The target is an EexN family lipoprotein from Enterobacterales: MKRIFIATIAVSITLILSGCDEKNPREWYIEHHNEMIDKYTECLLDGTWDIKVCQNARDAIKHERNSPDVQKGLKEAYAKLDAKLSTQSIPDLNNVR

The starting binder is an antibody Fv: VH: EVKLLESGPGLVAPSESLSITCTISGFSLTEYDVSWIRQPPGKGLEWLGVIKYNGEKGFNSLFKSRLSITRDNSKSQVFLEMDSLQTDDTAMYYCAKSTSSGTLDYWGQGTSVTVSS VL: EIVMTQSPKFMSTSIGDRVNITCKATQNVQIYVTWYQQKPGQSPQALIFLADNRFTGVPARFTGSGSGTDFTLTINNVKSEDLADYFCLQGGGGRGTFGSGTKLEIK

Computed backbone of the complex, before any changes:
Amino acid sequence: MKRIFIATIAVSITLILSGCDEKNPREWYIEHHNEMIDKYTECLLDGTWDIKVCQNARDAIKHERNSPDVQKGLKEAYAKLDAKLSTQSIPDLNNVR
Amino acid sequence: EVKLLESGPGLVAPSESLSITCTISGFSLTEYDVSWIRQPPGKGLEWLGVIKYNGEKGFNSLFKSRLSITRDNSKSQVFLEMDSLQTDDTAMYYCAKSTSSGTLDYWGQGTSVTVSS
Amino acid sequence: EIVMTQSPKFMSTSIGDRVNITCKATQNVQIYVTWYQQKPGQSPQALIFLADNRFTGVPARFTGSGSGTDFTLTINNVKSEDLADYFCLQGGGGRGTFGSGTKLEIK
């Protein structure tokens, strides 16, 4: 049970009109911990580290990591990654040849 | 408190097999992976293989034909076996707790294995 | 098979200096890189996981960076206790590969 982001759609339209160089810069995430952690977690699970918004969220995490809410959010993000990766099979090198 | 302890034979003759036991505490073998690493004297670290929480195994391709990794979950033990040892298999052998992203967050103290006539 | 090319092999530095150690992967490993410190006579100890996250108890002067194929461990304000060997490890996909190591000496 998660998520409908109707407000997210409206924000996306606004960003296009502003001519902003990047969506949600690092400084915005520093001030918006929940969105920072959610974006970081999405990027972590998708592996999209070459996308600017993911780099921004990651850089904001580095700045804010001493905050207790960020530490808790990171622990949860890493647990989600571990759960996702634990279901992946290891290729059998003998069969790959 | 997470702990891992390796126990091995110390000295092995060339062409014989190596058996090392990793005894763990502080976590369950059904929750986390265990990896094996070795370090020849004065040299770098070599990743040998892993047994995952679900029993799936992965091996370094250079060692695949000589390695076996098994476990006994009820005794909290993981076993490394290596066949056909030669003198260049002389090393410190480690087991480590690993995450699914491959981070080795807790290491044993290691056990020294010397392959010599 | 993924190769981790680590450099430099040896580095001699002075207390207070800044040191950079790099690892380059032959394939995209996302951020699944861990940095280890191994002091003489000890088992390796983890410093940085997922490329840029410090383990609890690791001093802030150790920082990590990178994603994809290029990774850097930076030691700011080097101290005498930083005399050690340093290794990167890529760990994605269920198999690991270590870099060849960097021996850091303090002048």

The site combines helical target residues, including R58, K62, R65, Y78, L81, D82, L85 and S86, with loops around W49 and Q88 to P91. Binder residues always carry a VH or VL label, and unlabelled residues are the target's. Numbering is sequential along each chain.

All structures and outcomes here are computed, not measured. Each variant is built on and compared with the running best, and its substitutions are kept only where stated.

Q: What does VH S100I/VL I31V/VL L50E do?

A: It scores far below the starting design. VH S100 had hydrogen-bonded to D82, VL I31 had touched L44 and W49, and VL L50 had rested against Y78 and L81. The variant cannot be placed reliably, so a lost hydroxyl and a charge on a hydrophobic surface are only suspects.

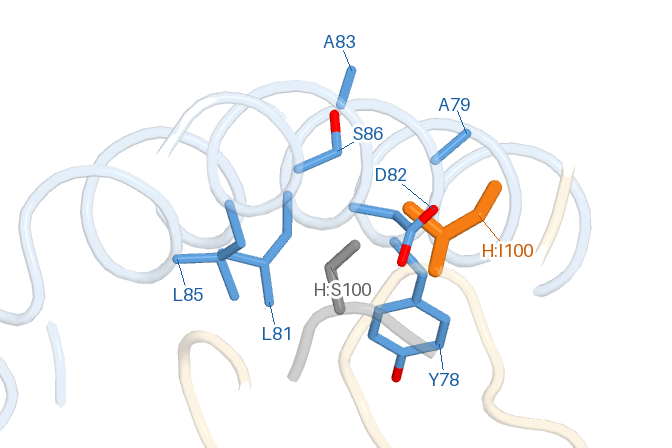
VH S100I overlaid on the earlier complex near D82, L85 and S86, with the old side chain gray, the new orange and target residues blue. Here and below, any dashes link polar atoms that lie close in one sampled model; the text counts only contacts that most of the models share.

Q: How does VL F49L fare?

A: Predicted affinity is much lower. The framework phenylalanine lay against Y78, whereas leucine finds no lasting contact. VL L50 also loses L81, and VH S100 loses a hydrogen bond to D82, suggesting that the ring helps seat the wider interface.

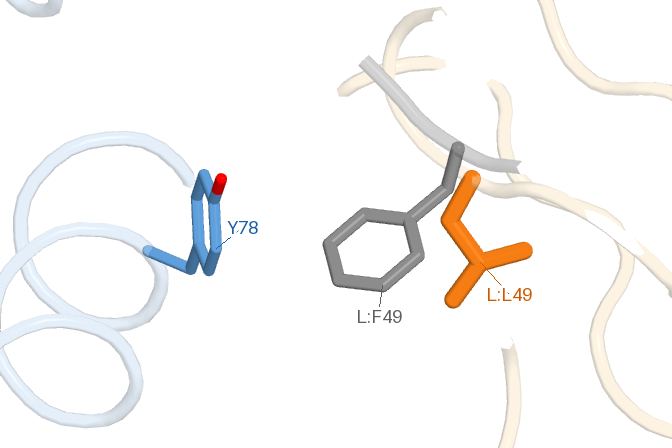
VL F49L beside Y78.

Q: What about VH E56M/VL D52V/VL R95S?

A: It underperforms heavily in silico. The original residues supplied, respectively, a hydrogen bond to the I90 backbone, a salt bridge to R58 and a hydrogen bond to the P91 backbone. The new side chains cannot make such bonds, but their placement is uncertain and none can be singled out.

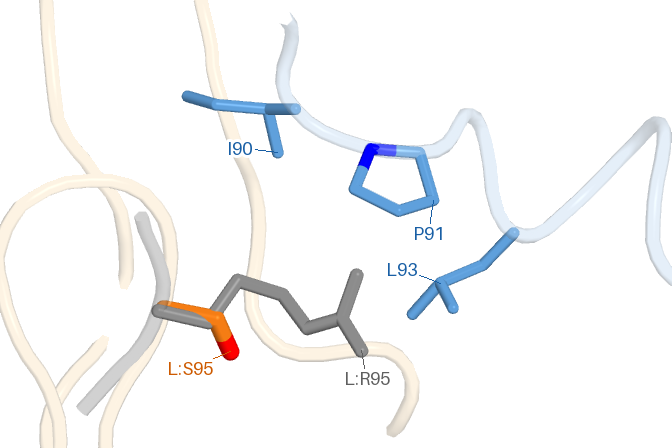
VL R95S overlaid on the earlier complex near I90, P91 and L93.

Q: What follows from VL I31F/VL F49Y/VL D52G?

A: The modelled interaction gets much weaker. These substitutions add bulk beside L44 and W49, add a hydroxyl near Y78 and remove the acid paired with R58. Without a dependable structure, their separate effects are unknown.

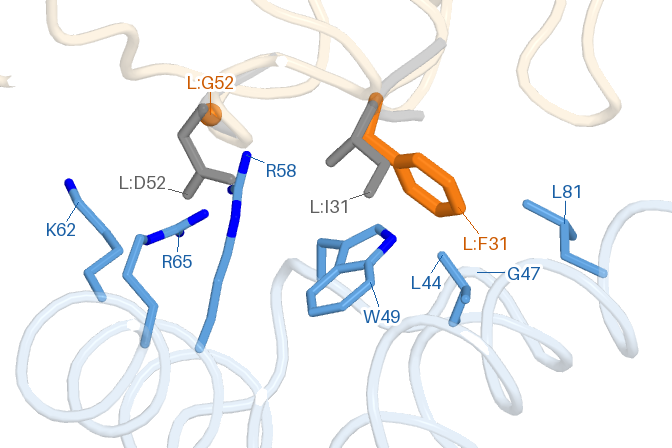
VL I31F/VL D52G overlaid on the earlier complex near L44, W49, R58 and K62.

Q: How does VH K57R/VH F59I/VH S100D compare?

A: It is far less likely to bind, by the model. VH K57 and VH F59 only grazed I90 and L93, while VH S100 bonded to D82. Aspartate might repel D82, though no trustworthy arrangement emerges to support this.

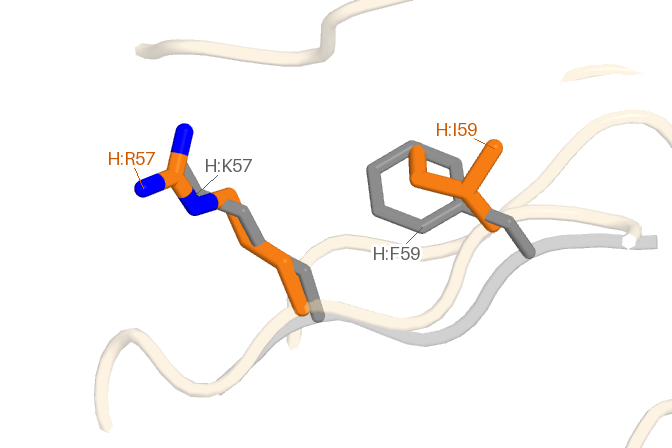
VH K57R/VH F59I overlaid on the earlier complex, with no target residue close enough to draw.

Q: What happens with VH K52R/VL I31V/VL Y32L?

A: It outperforms the starting design in silico and becomes the running best, carrying all three substitutions forward. VH K52 hydrogen-bonded to the Q88 backbone. Arginine, whose guanidinium offers several donors, also reaches the L85 and S86 backbones and stays against I90.

The smaller VL V31 keeps W49 but loses L44, and VL L32 keeps L85 but loses L81. Hydrogen bonds from the VH S100 side chain to D82 and from VL R95 to P91 also go. Arginine plausibly outweighs these losses, but its contribution is not isolated.

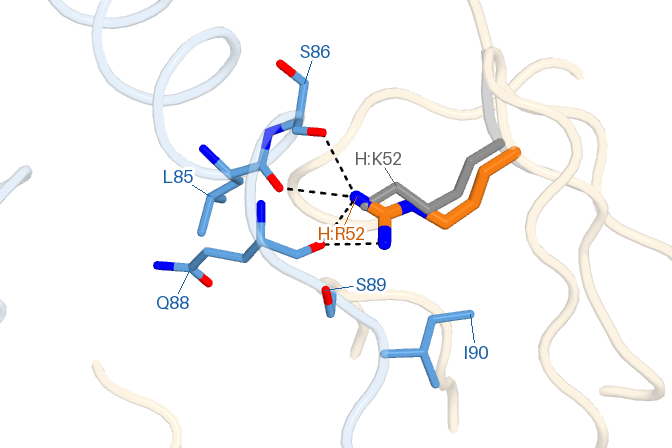
VH K52R beside L85, S86, Q88 and I90.

Q: What does VH R52V/VL L32M/VL N53D do?

A: Predicted affinity is far lower than for the running best. VH V52 touches I90 but loses the backbone hydrogen bonds, VL M32 trades L85 for L81, and VL D53 gains a salt bridge to R65. The binder shifts, and VH S100 loses its backbone bond to D82. Removing arginine is one likely cause.

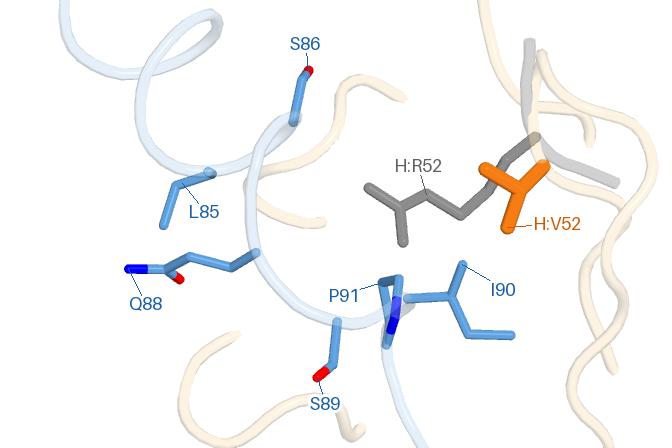
VH R52V beside L85, S86, Q88 and I90.

Q: How does VL D52L/VL G93R/VL G94P fare?

A: It scores far below the running best. VL L52 gives up the R58 salt bridge and bonds to R65 through its backbone. Where the glycines only brushed the target, both replacements meet I90, and proline also meets L93. The binder moves, gaining contacts elsewhere but separating VL F49 from Y78 and VL G66 from R58. The gains apparently cannot replace these anchors.

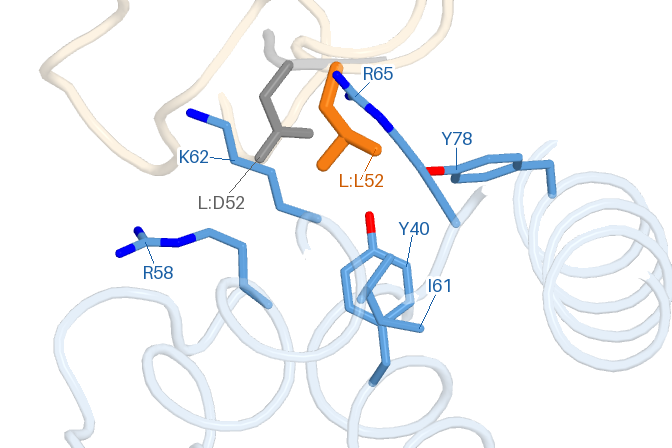
VL D52L near R58, K62 and R65.

Q: What about VL N53D alone?

A: It scores about level with the running best and is not kept. Aspartate retains asparagine's hydrogen bond to Y78 and adds a salt bridge to R65, perhaps offset by the cost of stripping water from a charge. This substitution alone therefore seems unlikely to explain the drop with VH R52V/VL L32M/VL N53D.

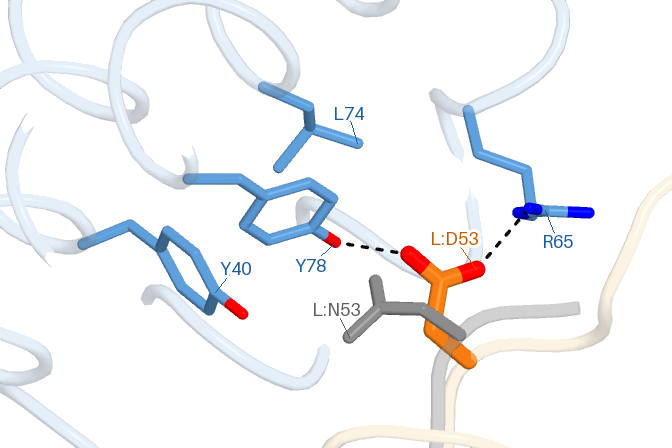
VL N53D beside R65 and Y78.

Q: What follows from VH R52L?

A: The modelled interaction weakens sharply. Leucine preserves contact with I90 but cannot hydrogen-bond to the L85, S86 and Q88 backbones. The binder shifts, and VH Y53 loses its bond to S86. Hydrophobic contact alone appears insufficient here.

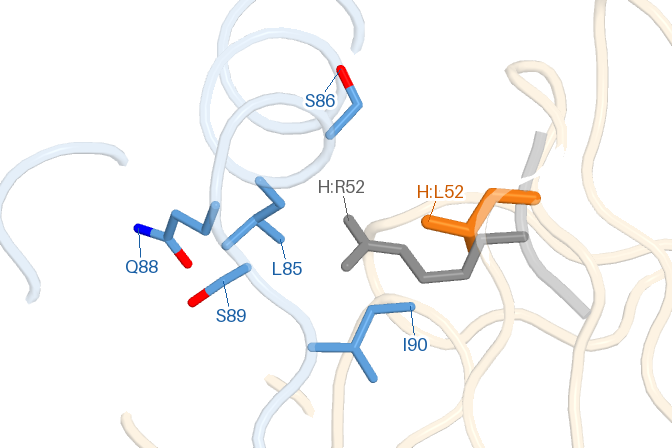
VH R52L beside L85, S86, Q88 and I90.

Q: How does VL L50W compare?

A: By the model, it is much less likely to bind. Leucine fitted against Y78 and L81. Tryptophan may be too large for that space, but its contacts cannot be determined.

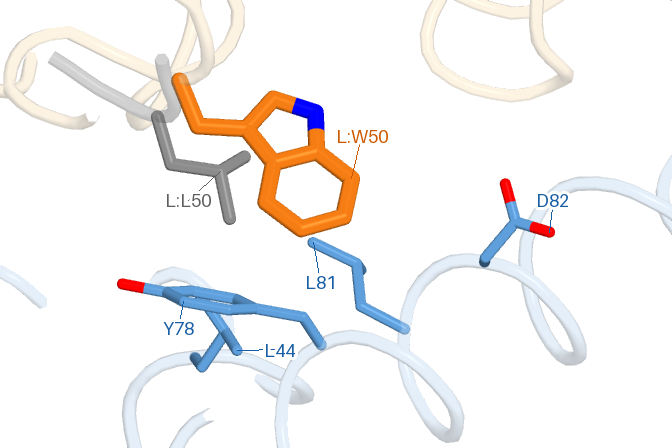
VL L50W near Y78 and L81.

Q: What happens with VH Y53K?

A: Predicted affinity is higher, and the substitution joins the running best. Tyrosine touched S86 and hydrogen-bonded to its backbone. Lysine instead forms a salt bridge with D82, and VH S100 regains its side-chain bond to that residue. A positive charge thus seems to suit this acidic spot.

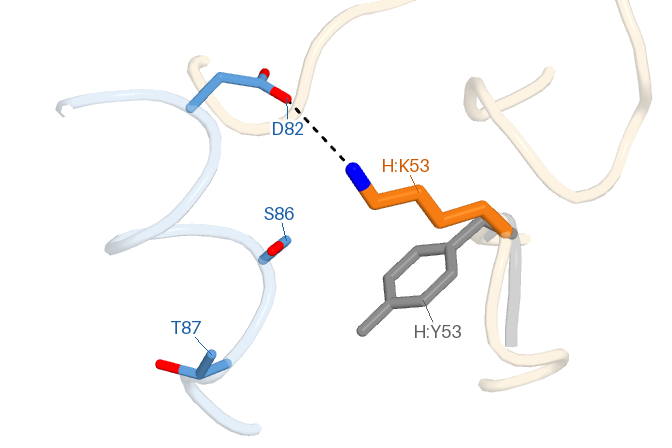
VH Y53K beside D82 and S86.

Q: What does VH R52H/VL F49L/VL G93L do?

A: In silico, it underperforms by a wide margin. None of the new residues holds a stable contact, so arginine's backbone bonds and phenylalanine's contact with Y78 vanish. VH E56 and VH S100 lose hydrogen bonds too. VL F49L was already costly alone, so histidine cannot be assigned all the blame.

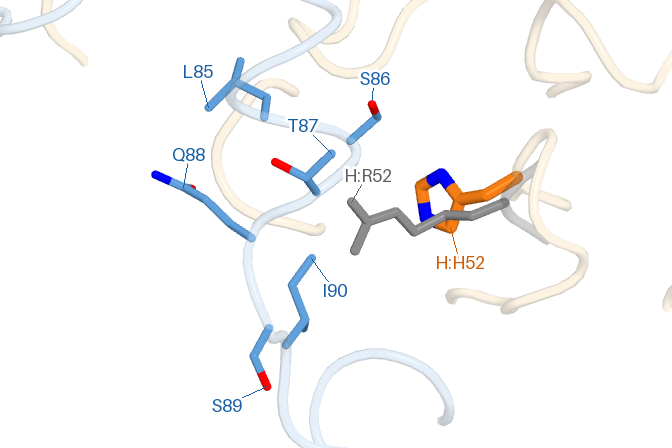
VH R52H near L85, S86, Q88 and I90.

Q: How does VH S100G fare?

A: Predicted affinity is essentially unchanged, and serine stays. Glycine keeps the backbone hydrogen bond to D82 while giving up the side-chain bond and the close fit against D82, L85 and S86. The backbone may matter more than the hydroxyl, which weakens the earlier suspicion about losing that group.

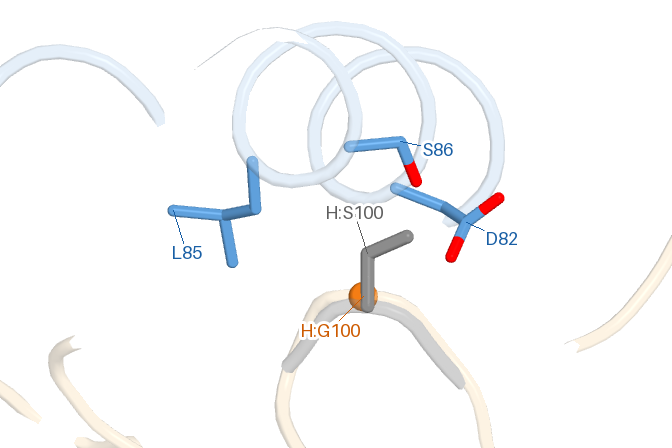
VH S100G beside D82, L85 and S86.

Q: What about VL V31F?

A: It scores far below the running best. Valine touched only W49, while phenylalanine also reaches L44 and L81. However, VL G66 loses its backbone hydrogen bond to R58, so the ring may gain contact at the expense of the neighbouring fit.

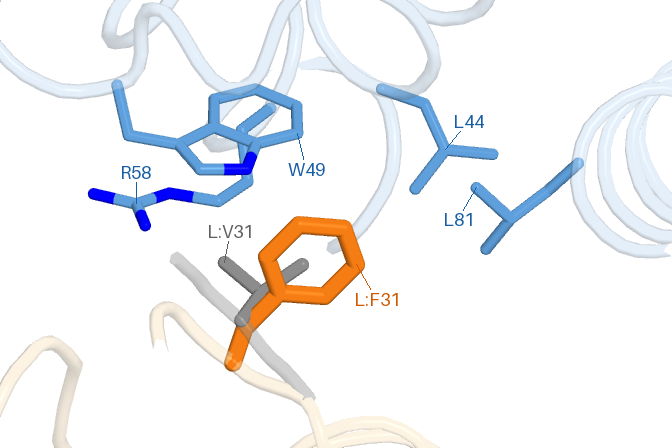
VL V31F among L44, W49, R58 and L81.

Q: What follows from VH K57E/VH S100T/VH S101Q?

A: The modelled interaction gets weaker. VH position 57 still only grazes I90. VH T100 keeps the D82 bonds and adds one to S86. VH Q101, replacing a barely engaged serine, bonds to the Y78 backbone and lies against L81 and L85, while VL L32 loses L85. These contacts do not clearly explain the decline.

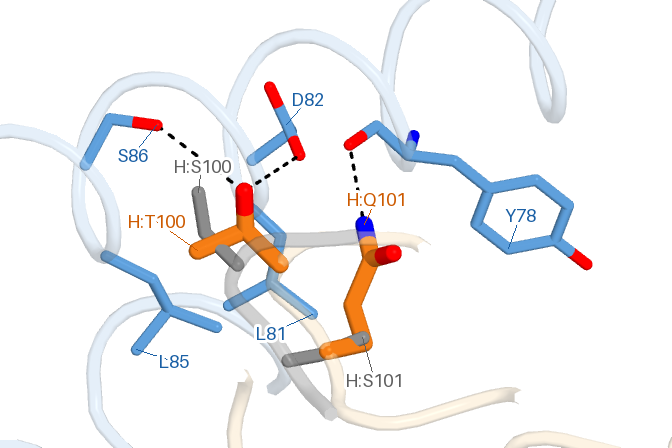
VH S100T/VH S101Q near Y78, L81, D82, L85 and S86.

The overall best carries VH K52R/VH Y53K/VL I31V/VL Y32L and scores far above the start, with a confidently modelled interface: VH: EVKLLESGPGLVAPSESLSITCTISGFSLTEYDVSWIRQPPGKGLEWLGVIRKNGEKGFNSLFKSRLSITRDNSKSQVFLEMDSLQTDDTAMYYCAKSTSSGTLDYWGQGTSVTVSS VL: EIVMTQSPKFMSTSIGDRVNITCKATQNVQVLVTWYQQKPGQSPQALIFLADNRFTGVPARFTGSGSGTDFTLTINNVKSEDLADYFCLQGGGGRGTFGSGTKLEIK

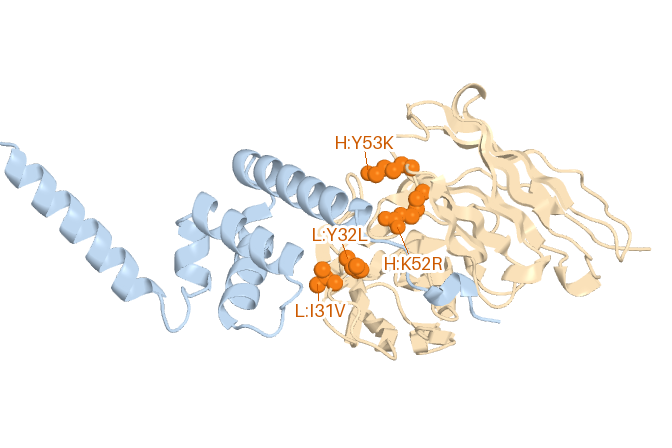
The final complex, with the target pale blue, the binder pale orange and side chains that differ from the start as orange spheres.

On VH, the predictions favor polar partners for the target: arginine at 52 for the L85, S86 and Q88 backbones, lysine at 53 for D82, and a small residue at 100 whose backbone can reach D82. VH E56 and VL R95 cover I90 and L93, though neither is tested alone.

On VL, they favor phenylalanine at 49 and leucine at 50 against Y78, with modest aliphatic side chains at 31 and 32 for W49 and L85. Aspartate at VL 52 pairs with R58 and K62, while VL 53 accepts asparagine or aspartate.

By these predictions, avoid aliphatic residues at VH 52, leucine at VL 49, large aromatics at VL 31 or VL 50, and probably removing the acid at VL 52. Extra contacts appear to offer little when they displace the ones that seat the binder.